# Recognizing the strands of a PaaI family thioesterase

A protein surface built largely of β-strands poses a problem of mixed chemistry. At this site on a PaaI family thioesterase from Pseudomonadota, nonpolar side chains lie among amides, acids and bases, with loops at the margins. A binder must cover the nonpolar groups while compensating the polar ones for the water they lose.

Target sequence: MGAVMRIPAGFEPFQTRAGFVIGCGGFFLHREQPILAMRVGAEHLNSVQIAHGGLLATLADCAFGAILWRQLDTPTPPITVNLNVDYLGAVREGDWLEAHVEVEKNGASFINASCRLKVGERLVLRANGIFTRWKGAPQPTA

Starting binder, a helical miniprotein of 78 residues: SRRKVTPELLERMKAFLRERGQDVDSPQVQAFLEVVQRRIAPRFSVPDIFEALDEYAAQLRRQAAWRASGEGKAAAAQ

Predicted complex (target, then binder):
């Protein structure tokens, strides 16, 4: 590991008590843009030295939760009902990985959203999700 | 008591998805129908069930459109 690990401008540590997220080494939330991000370390790699597919899906799912909760001002974070993921490229140690969320429809009971994971301009994953607005969700993402 | 999806309601759900261009016999759509039966139907109204199906169909159409787009084709060529 030879590169200096810096957080790009606009990102702040994502405040969470979720042990699973803390165990992933923590995420960073952009103050204004709908982006949740992380620095990929050796602990995130699979046996062929690229980021584990489960880690990428976790970042996408957490990005939906954090961004939808903030952007839609819901009383609790939405709960994932369905997550559809296309893995499009490898992510390697040292990469700054960004999950960009777009709300497709803010429905009465369900929210439809999409997410693009990028390293620089390279698209590495695309996800679509359906989330409930059900009150009383057991665990908020933030 | 929690709502169970009757065979009649299930056929209505399938017809709704077919009208929106979905192959209800595909493993992907069958898996989502199972999600609706197990997670949505017990806690939501029938109109809410059809809202979930409408969003799912929209999601699949958006995914297909993206795959056909310049961005999607460029990603597949990687």
């Amino acid at each position: 590991m030879g590169a200096v690990m810096r957080i790009p401008a606009g990102f702040e540590p994502f405040q969470t008590r979720a042990g699973f997220v803390i165990g992933c080494g923590g995420f960073f939330l952009h103050r204004e843009q709908p982006i949740l991000a992380m620095r990929v370390g050796a602990e995130h790699l699979n046996s062929v030295q690229i980021a584990h597919g489960g880690l990428l899906a976790t970042l996408a799912d957490c990005a939906f939760g954090a961004i939808l909760w903030r952007q839609l001002d819901t009383p609790t974070p939405p709960i994932t009902v369905n997550l559809n993921v296309d893995y499009l490229g490898a992510v390697r140690e040292g990469d700054w990985l960004e999950a960009h969320v777009e709300v497709e429809k803010n429905g009465a009971s369900f929210i439809n959203a999409s997410c693009r994971l990028k390293v620089g301009e390279r698209l590495v994953l695309r996800a679509n999700g359906i989330f409930t607005r059900w009150k009383g969700a057991p665990q908020p993402t933030a | 008591s929690r709502r169970k999806v009757t065979p009649e309601l299930l056929e209505r759900m399938k017809a709704f998805l077919r009208e929106r261009g979905q192959d209800v016999d595909s493993p992907q759509v069958q898996a989502f129908l199972e999600v609706v039966q197990r997670r949505i139907a017990p806690r939501f109204s029938v109109p809410d069930i059809f809202e979930a199906l409408d969003e799912y169909a929209a999601q699949l159409r958006r995914q297909a459109a993206w795959r056909a787009s310049g961005e999607g084709k460029a990603a597949a060529a990687q």

All structures and changes in binding described here come from computation, not experiment. Each mutant is made from, and compared with, the best design so far, called the reference. Residues numbered above 78 always belong to the target.

## 1. Trp66 to Gly

Changing Trp66 to Gly, in the binder's third helix, is predicted to diminish binding. The indole lies against the target's Leu88, Leu123 and Arg126, whereas glycine only grazes Arg126. Lost packing is the likely cost, and glycine's flexibility may also weaken the helix.

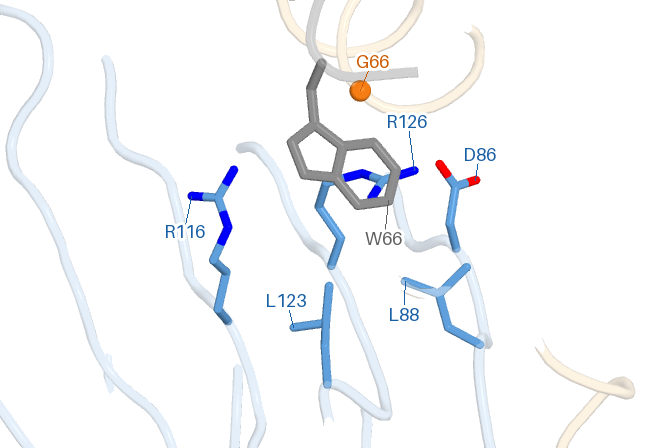
Trp66 to Gly near the target's Leu88, Leu123 and Arg126, with the old side chain in gray, the new in orange and target residues in blue. Only one of the repeated predictions is pictured each time, with dashes for its possible hydrogen bonds; the text counts only contacts that most of the models share.

## 2. Glu51 to Lys

With Lys in place of Glu51, also in the third helix, the mutant scores below the reference. Glutamate hydrogen-bonds to the target's backbone at Ala108, Ser109 and Phe110, where a loop runs into a strand. Lysine still touches Phe110 but forms none of these bonds, presumably because its amine cannot accept them from backbone NH groups.

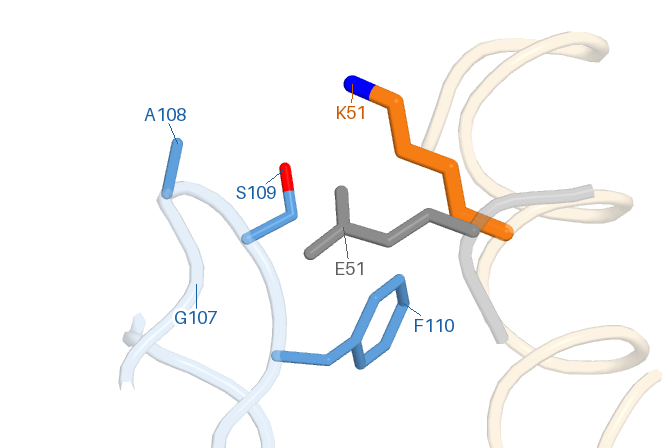
Glu51 to Lys beside target residues Gly107 to Phe110.

## 3. Arg67 to His

Replacing Arg67 with His leaves predicted binding essentially unchanged. Arginine, in the third helix, forms a salt bridge with the target's Asp86, which histidine hardly reaches. That ion pair apparently adds little, as is common where water competes for both charges.

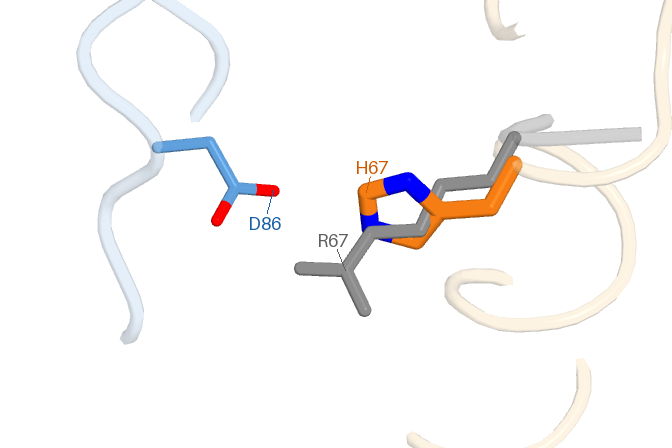
Arg67 to His beside the target's Asp86.

## 4. Ala52 to Leu

The change of Ala52 to Leu is predicted to boost binding. From the third helix, alanine touches only the target's Phe110, while leucine extends to Val81 and Ile130 as well. The binder's Phe32 loses contact with Ile130, but fuller coverage of this nonpolar patch seems to outweigh that. The mutant becomes the reference.

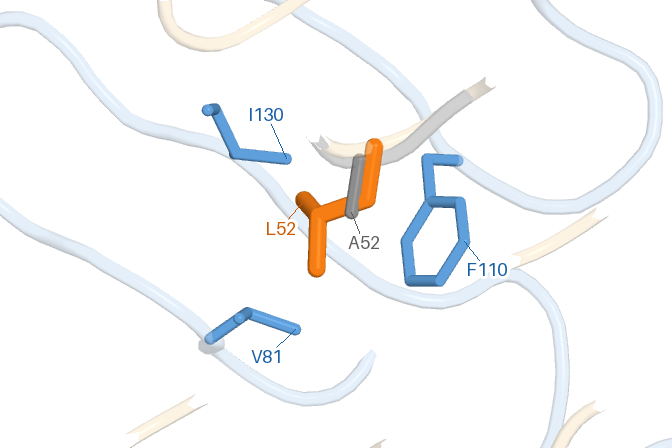
Ala52 to Leu among the target's Val81, Phe110 and Ile130.

## 5. Tyr56 to Phe

The Tyr56 to Phe mutant scores level with the reference and is not kept. Tyrosine, a helical turn beyond Leu52, rests on the target's Ile130, and phenylalanine touches it more lightly. Neither the hydroxyl nor the closer contact appears important.

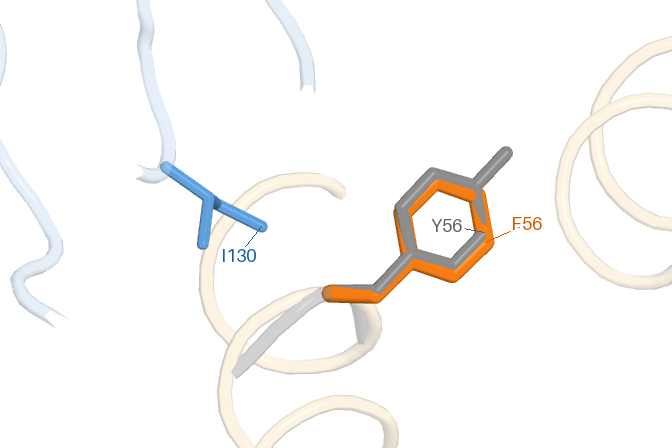
Tyr56 to Phe next to the target's Ile130.

## 6. Arg62 to His

Substituting His for Arg62 is predicted to diminish binding sharply. Arginine reaches from the third helix to form a salt bridge with the target's Glu104 and hydrogen bonds with Asn112 and Asn128. Histidine, shorter and mostly neutral, holds no lasting contact. The lost network evidently matters more than any relief from repulsion by the target's nearby Arg126.

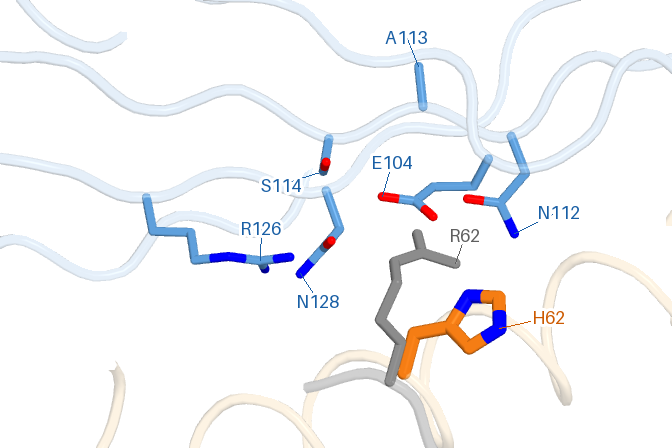
Arg62 to His near the target's Glu104, Asn112, Arg126 and Asn128.

## 7. Trp66 to Phe

Changing Trp66 to Phe makes no appreciable difference to predicted binding, and tryptophan stays. The smaller ring preserves packing against the target's Leu88 and Arg126 and also meets Leu123. Taken with the glycine mutant, this suggests that the position needs a substantial nonpolar surface, which either ring supplies.

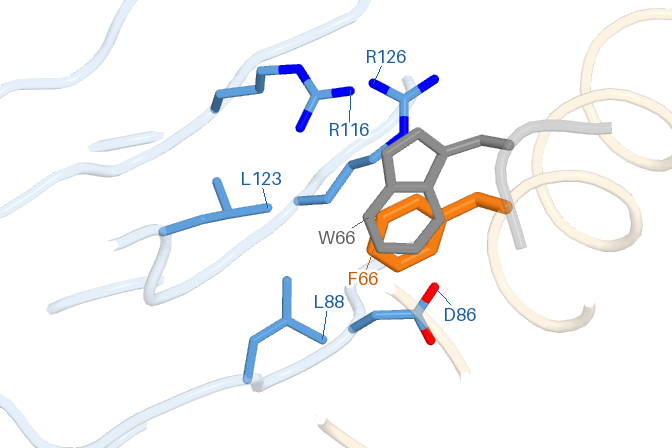
Trp66 to Phe among the target's Leu88, Leu123 and Arg126.

## 8. Glu71 to Leu

Leu in place of Glu71, in the binder's fourth helix, scores below the reference. Glutamate pairs with the target's Arg116 while lying against Leu123. Leucine cannot form the salt bridge and only brushes Leu123, so it seems to offer little in exchange for the charge.

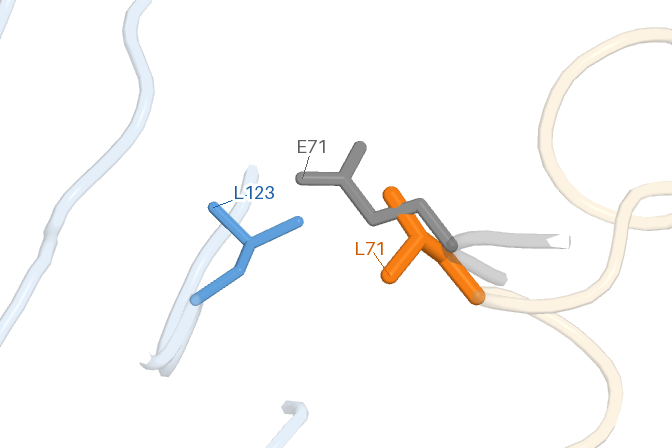
Glu71 to Leu near the target's Leu123, with the old binder superimposed on the new pose.

## 9. Arg62 to Leu

Predicted binding diminishes when Arg62 becomes Leu. Only a faint contact with the target's Glu104 remains, without the salt bridge or the hydrogen bonds to Asn112 and Asn128. As with histidine, the likely deficit is a long, charged hydrogen-bond donor. The contacts do not explain why histidine costs more.

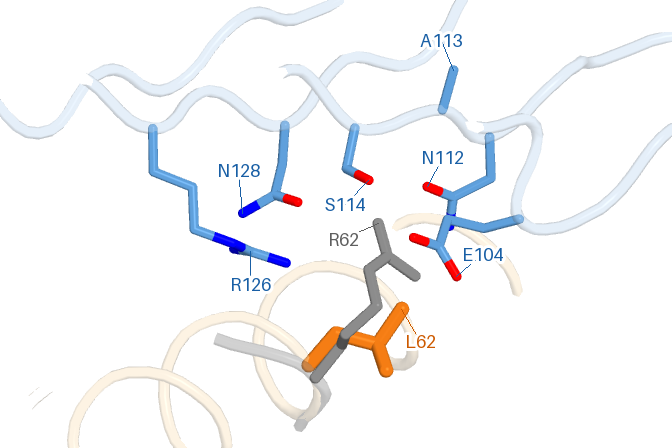
Arg62 to Leu near the target's Glu104, Asn112 and Asn128.

## 10. Glu55 to Arg

The Glu55 to Arg mutant scores below the reference. Glutamate, in the third helix, forms a salt bridge with the target's Lys105 and hydrogen-bonds to Asn112. Arginine keeps a bond to Asn112 and gains one to the backbone of Phe110, but puts positive charge beside Lys105. The binder's Glu51 also loses its hold on Ala108. Repulsion and this disturbance plausibly outweigh the new contacts.

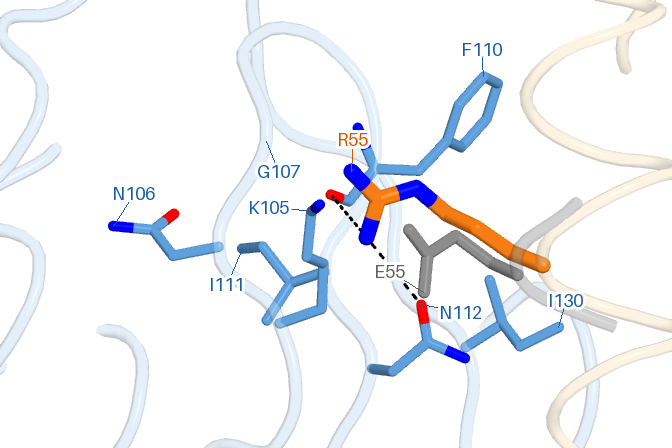
Glu55 to Arg near the target's Lys105, Phe110 and Asn112.

## 11. Asp48 to Tyr

Exchanging Asp48 for Tyr is predicted to diminish binding. Aspartate, early in the third helix, hydrogen-bonds to the target's Ser109. Tyrosine trades that bond for packing against Ser109, Phe110 and Pro138. Meanwhile the binder's Phe44 parts from Phe110 and Glu51 from Ala108, suggesting that the ring makes room at its neighbors' expense.

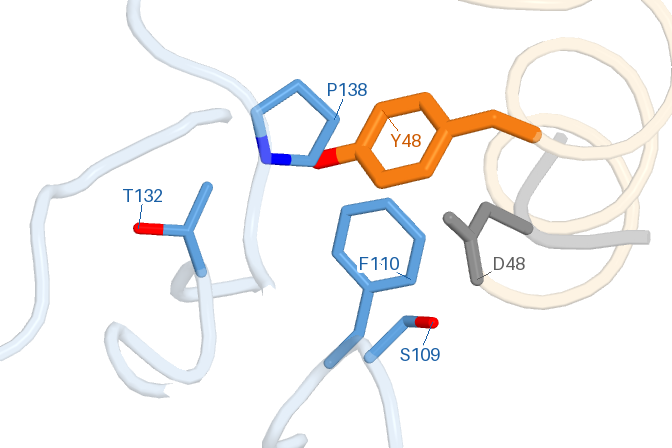
Asp48 to Tyr near the target's Ser109, Phe110 and Pro138.

## 12. Arg39 to Phe

With Arg39 changed to Phe in the second helix, the mutant scores below the reference. Arginine only skims the target's Ile79, Thr80 and Val81, and phenylalanine makes no persistent contact. So small a difference does not readily explain the result.

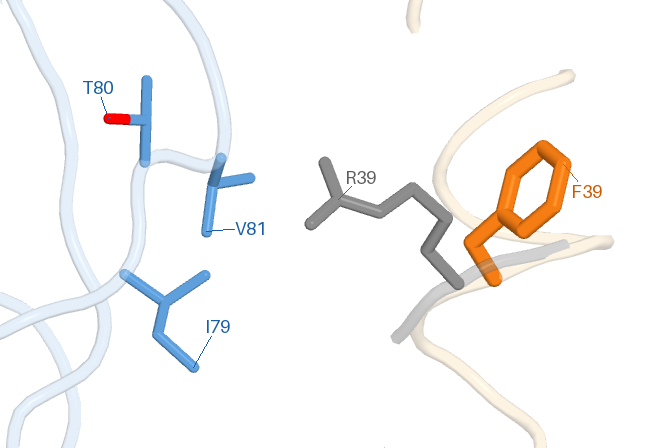
Arg39 to Phe near the target's Ile79, Thr80 and Val81.

## 13. Glu71 to Asp

Shortening Glu71 to Asp is predicted to diminish binding. The charge is conserved, yet both the salt bridge to the target's Arg116 and the packing on Leu123 disappear. A carboxylate here apparently needs glutamate's extra methylene to reach its partner.

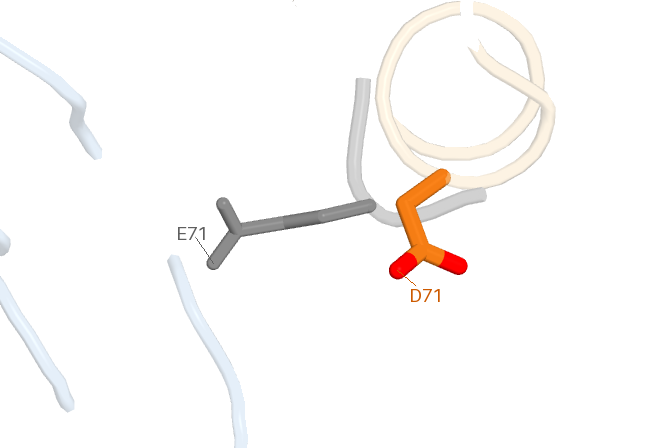
Glu71 to Asp, with the old binder superimposed on the new pose and no target residue near enough to draw.

## 14. Glu71 to Ile

The reference scores above the Glu71 to Ile mutant. Isoleucine keeps hold of neither Arg116 nor Leu123 on the target. Together with leucine and aspartate, it points to a need for both length and negative charge.

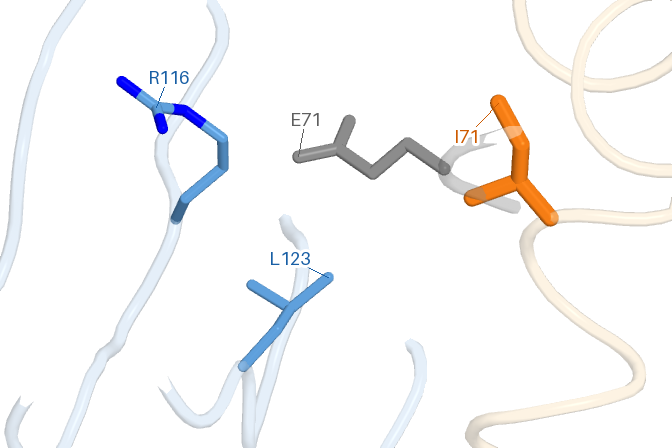
Glu71 to Ile near the target's Arg116 and Leu123.

## 15. Glu55 to Ile

Changing Glu55 to Ile is predicted to boost binding. Isoleucine gives up the salt bridge to the target's Lys105 and the hydrogen bonds to Asn112, and instead packs against both residues and against Phe110 and Ile130. The binder's Gln59 now hydrogen-bonds to Asn112, releasing Asn84. The gain probably comes from covering nonpolar surface without the like charge that arginine brought. This mutant, which retains Leu52, becomes the reference.

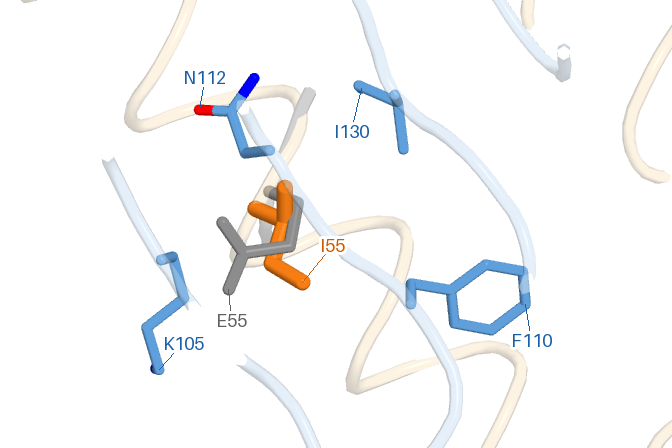
Glu55 to Ile among the target's Lys105, Phe110, Asn112 and Ile130.

## 16. Glu51 to Phe

Phe in place of Glu51 scores far below the reference. The ring touches the target's Lys105, Gly107 and Phe110, but the hydrogen bonds to the backbone of Ala108, Ser109 and Phe110 are gone. As with lysine, the probable fault is that these backbone groups are left without an acceptor.

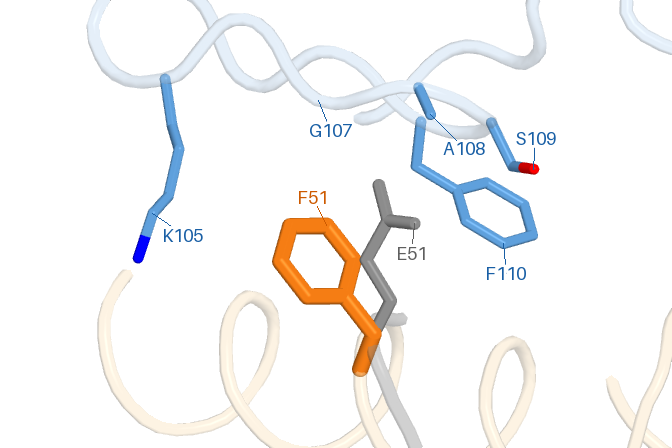
Glu51 to Phe beside the target's Lys105 and Gly107 to Phe110.

## 17. Arg43 to Asp

Reversing the charge by changing Arg43 to Asp leaves predicted binding about the same, and the reference stands. From the loop before the third helix, arginine just grazes the target's Trp134, whereas aspartate touches Gly136. Neither forms a salt bridge, which may explain the indifference to charge.

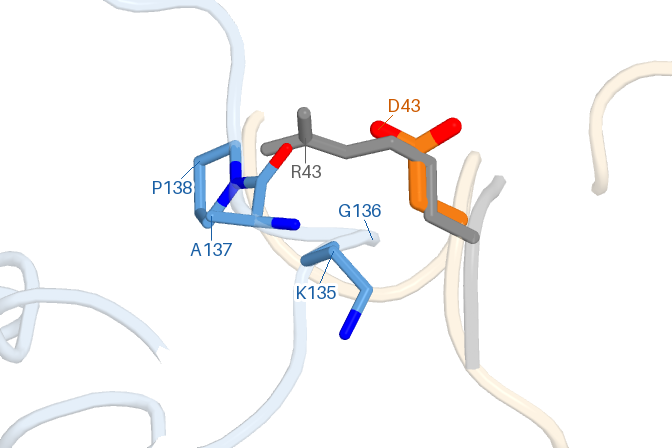
Arg43 to Asp near target residues Lys135 to Pro138.

## What the target asks of a binder

The best design carries Ala52 to Leu and Glu55 to Ile. It scores far above the starting binder, and its interface is predicted with confidence.

Final sequence: SRRKVTPELLERMKAFLRERGQDVDSPQVQAFLEVVQRRIAPRFSVPDIFELLDIYAAQLRRQAAWRASGEGKAAAAQ

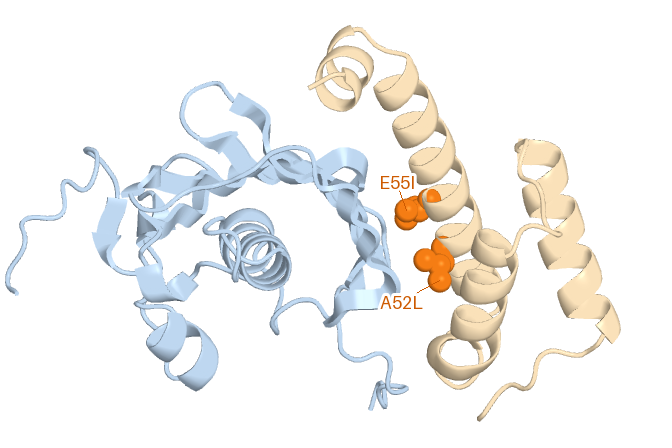
The final complex, with the target in pale blue, the binder in pale orange and the side chains that differ from the start as orange spheres.

The predictions favor a nonpolar center held between well-placed polar groups, mostly on the third helix. Aliphatic side chains at binder positions 52 and 55 cover the target's Phe110 and Ile130, and an aromatic ring at 66, either Trp or Phe, covers Leu88. Around them, the models prefer Glu51 for the backbone of Ala108 to Phe110, Arg62 for Glu104 and Asn112, and Glu71 for Arg116. The changes tried at 43, 56 and 67 matter little.

The predictions argue against positive charge at 55, a bulky ring at 48 and glycine at 66, and less explicably against phenylalanine at 39. They also disfavor trading Glu51, Arg62 or Glu71 for side chains that lack the same charge or reach. Added hydrophobicity is expected to help where it meets the target's nonpolar patch, and to cost binding where it removes a polar contact that nothing else replaces.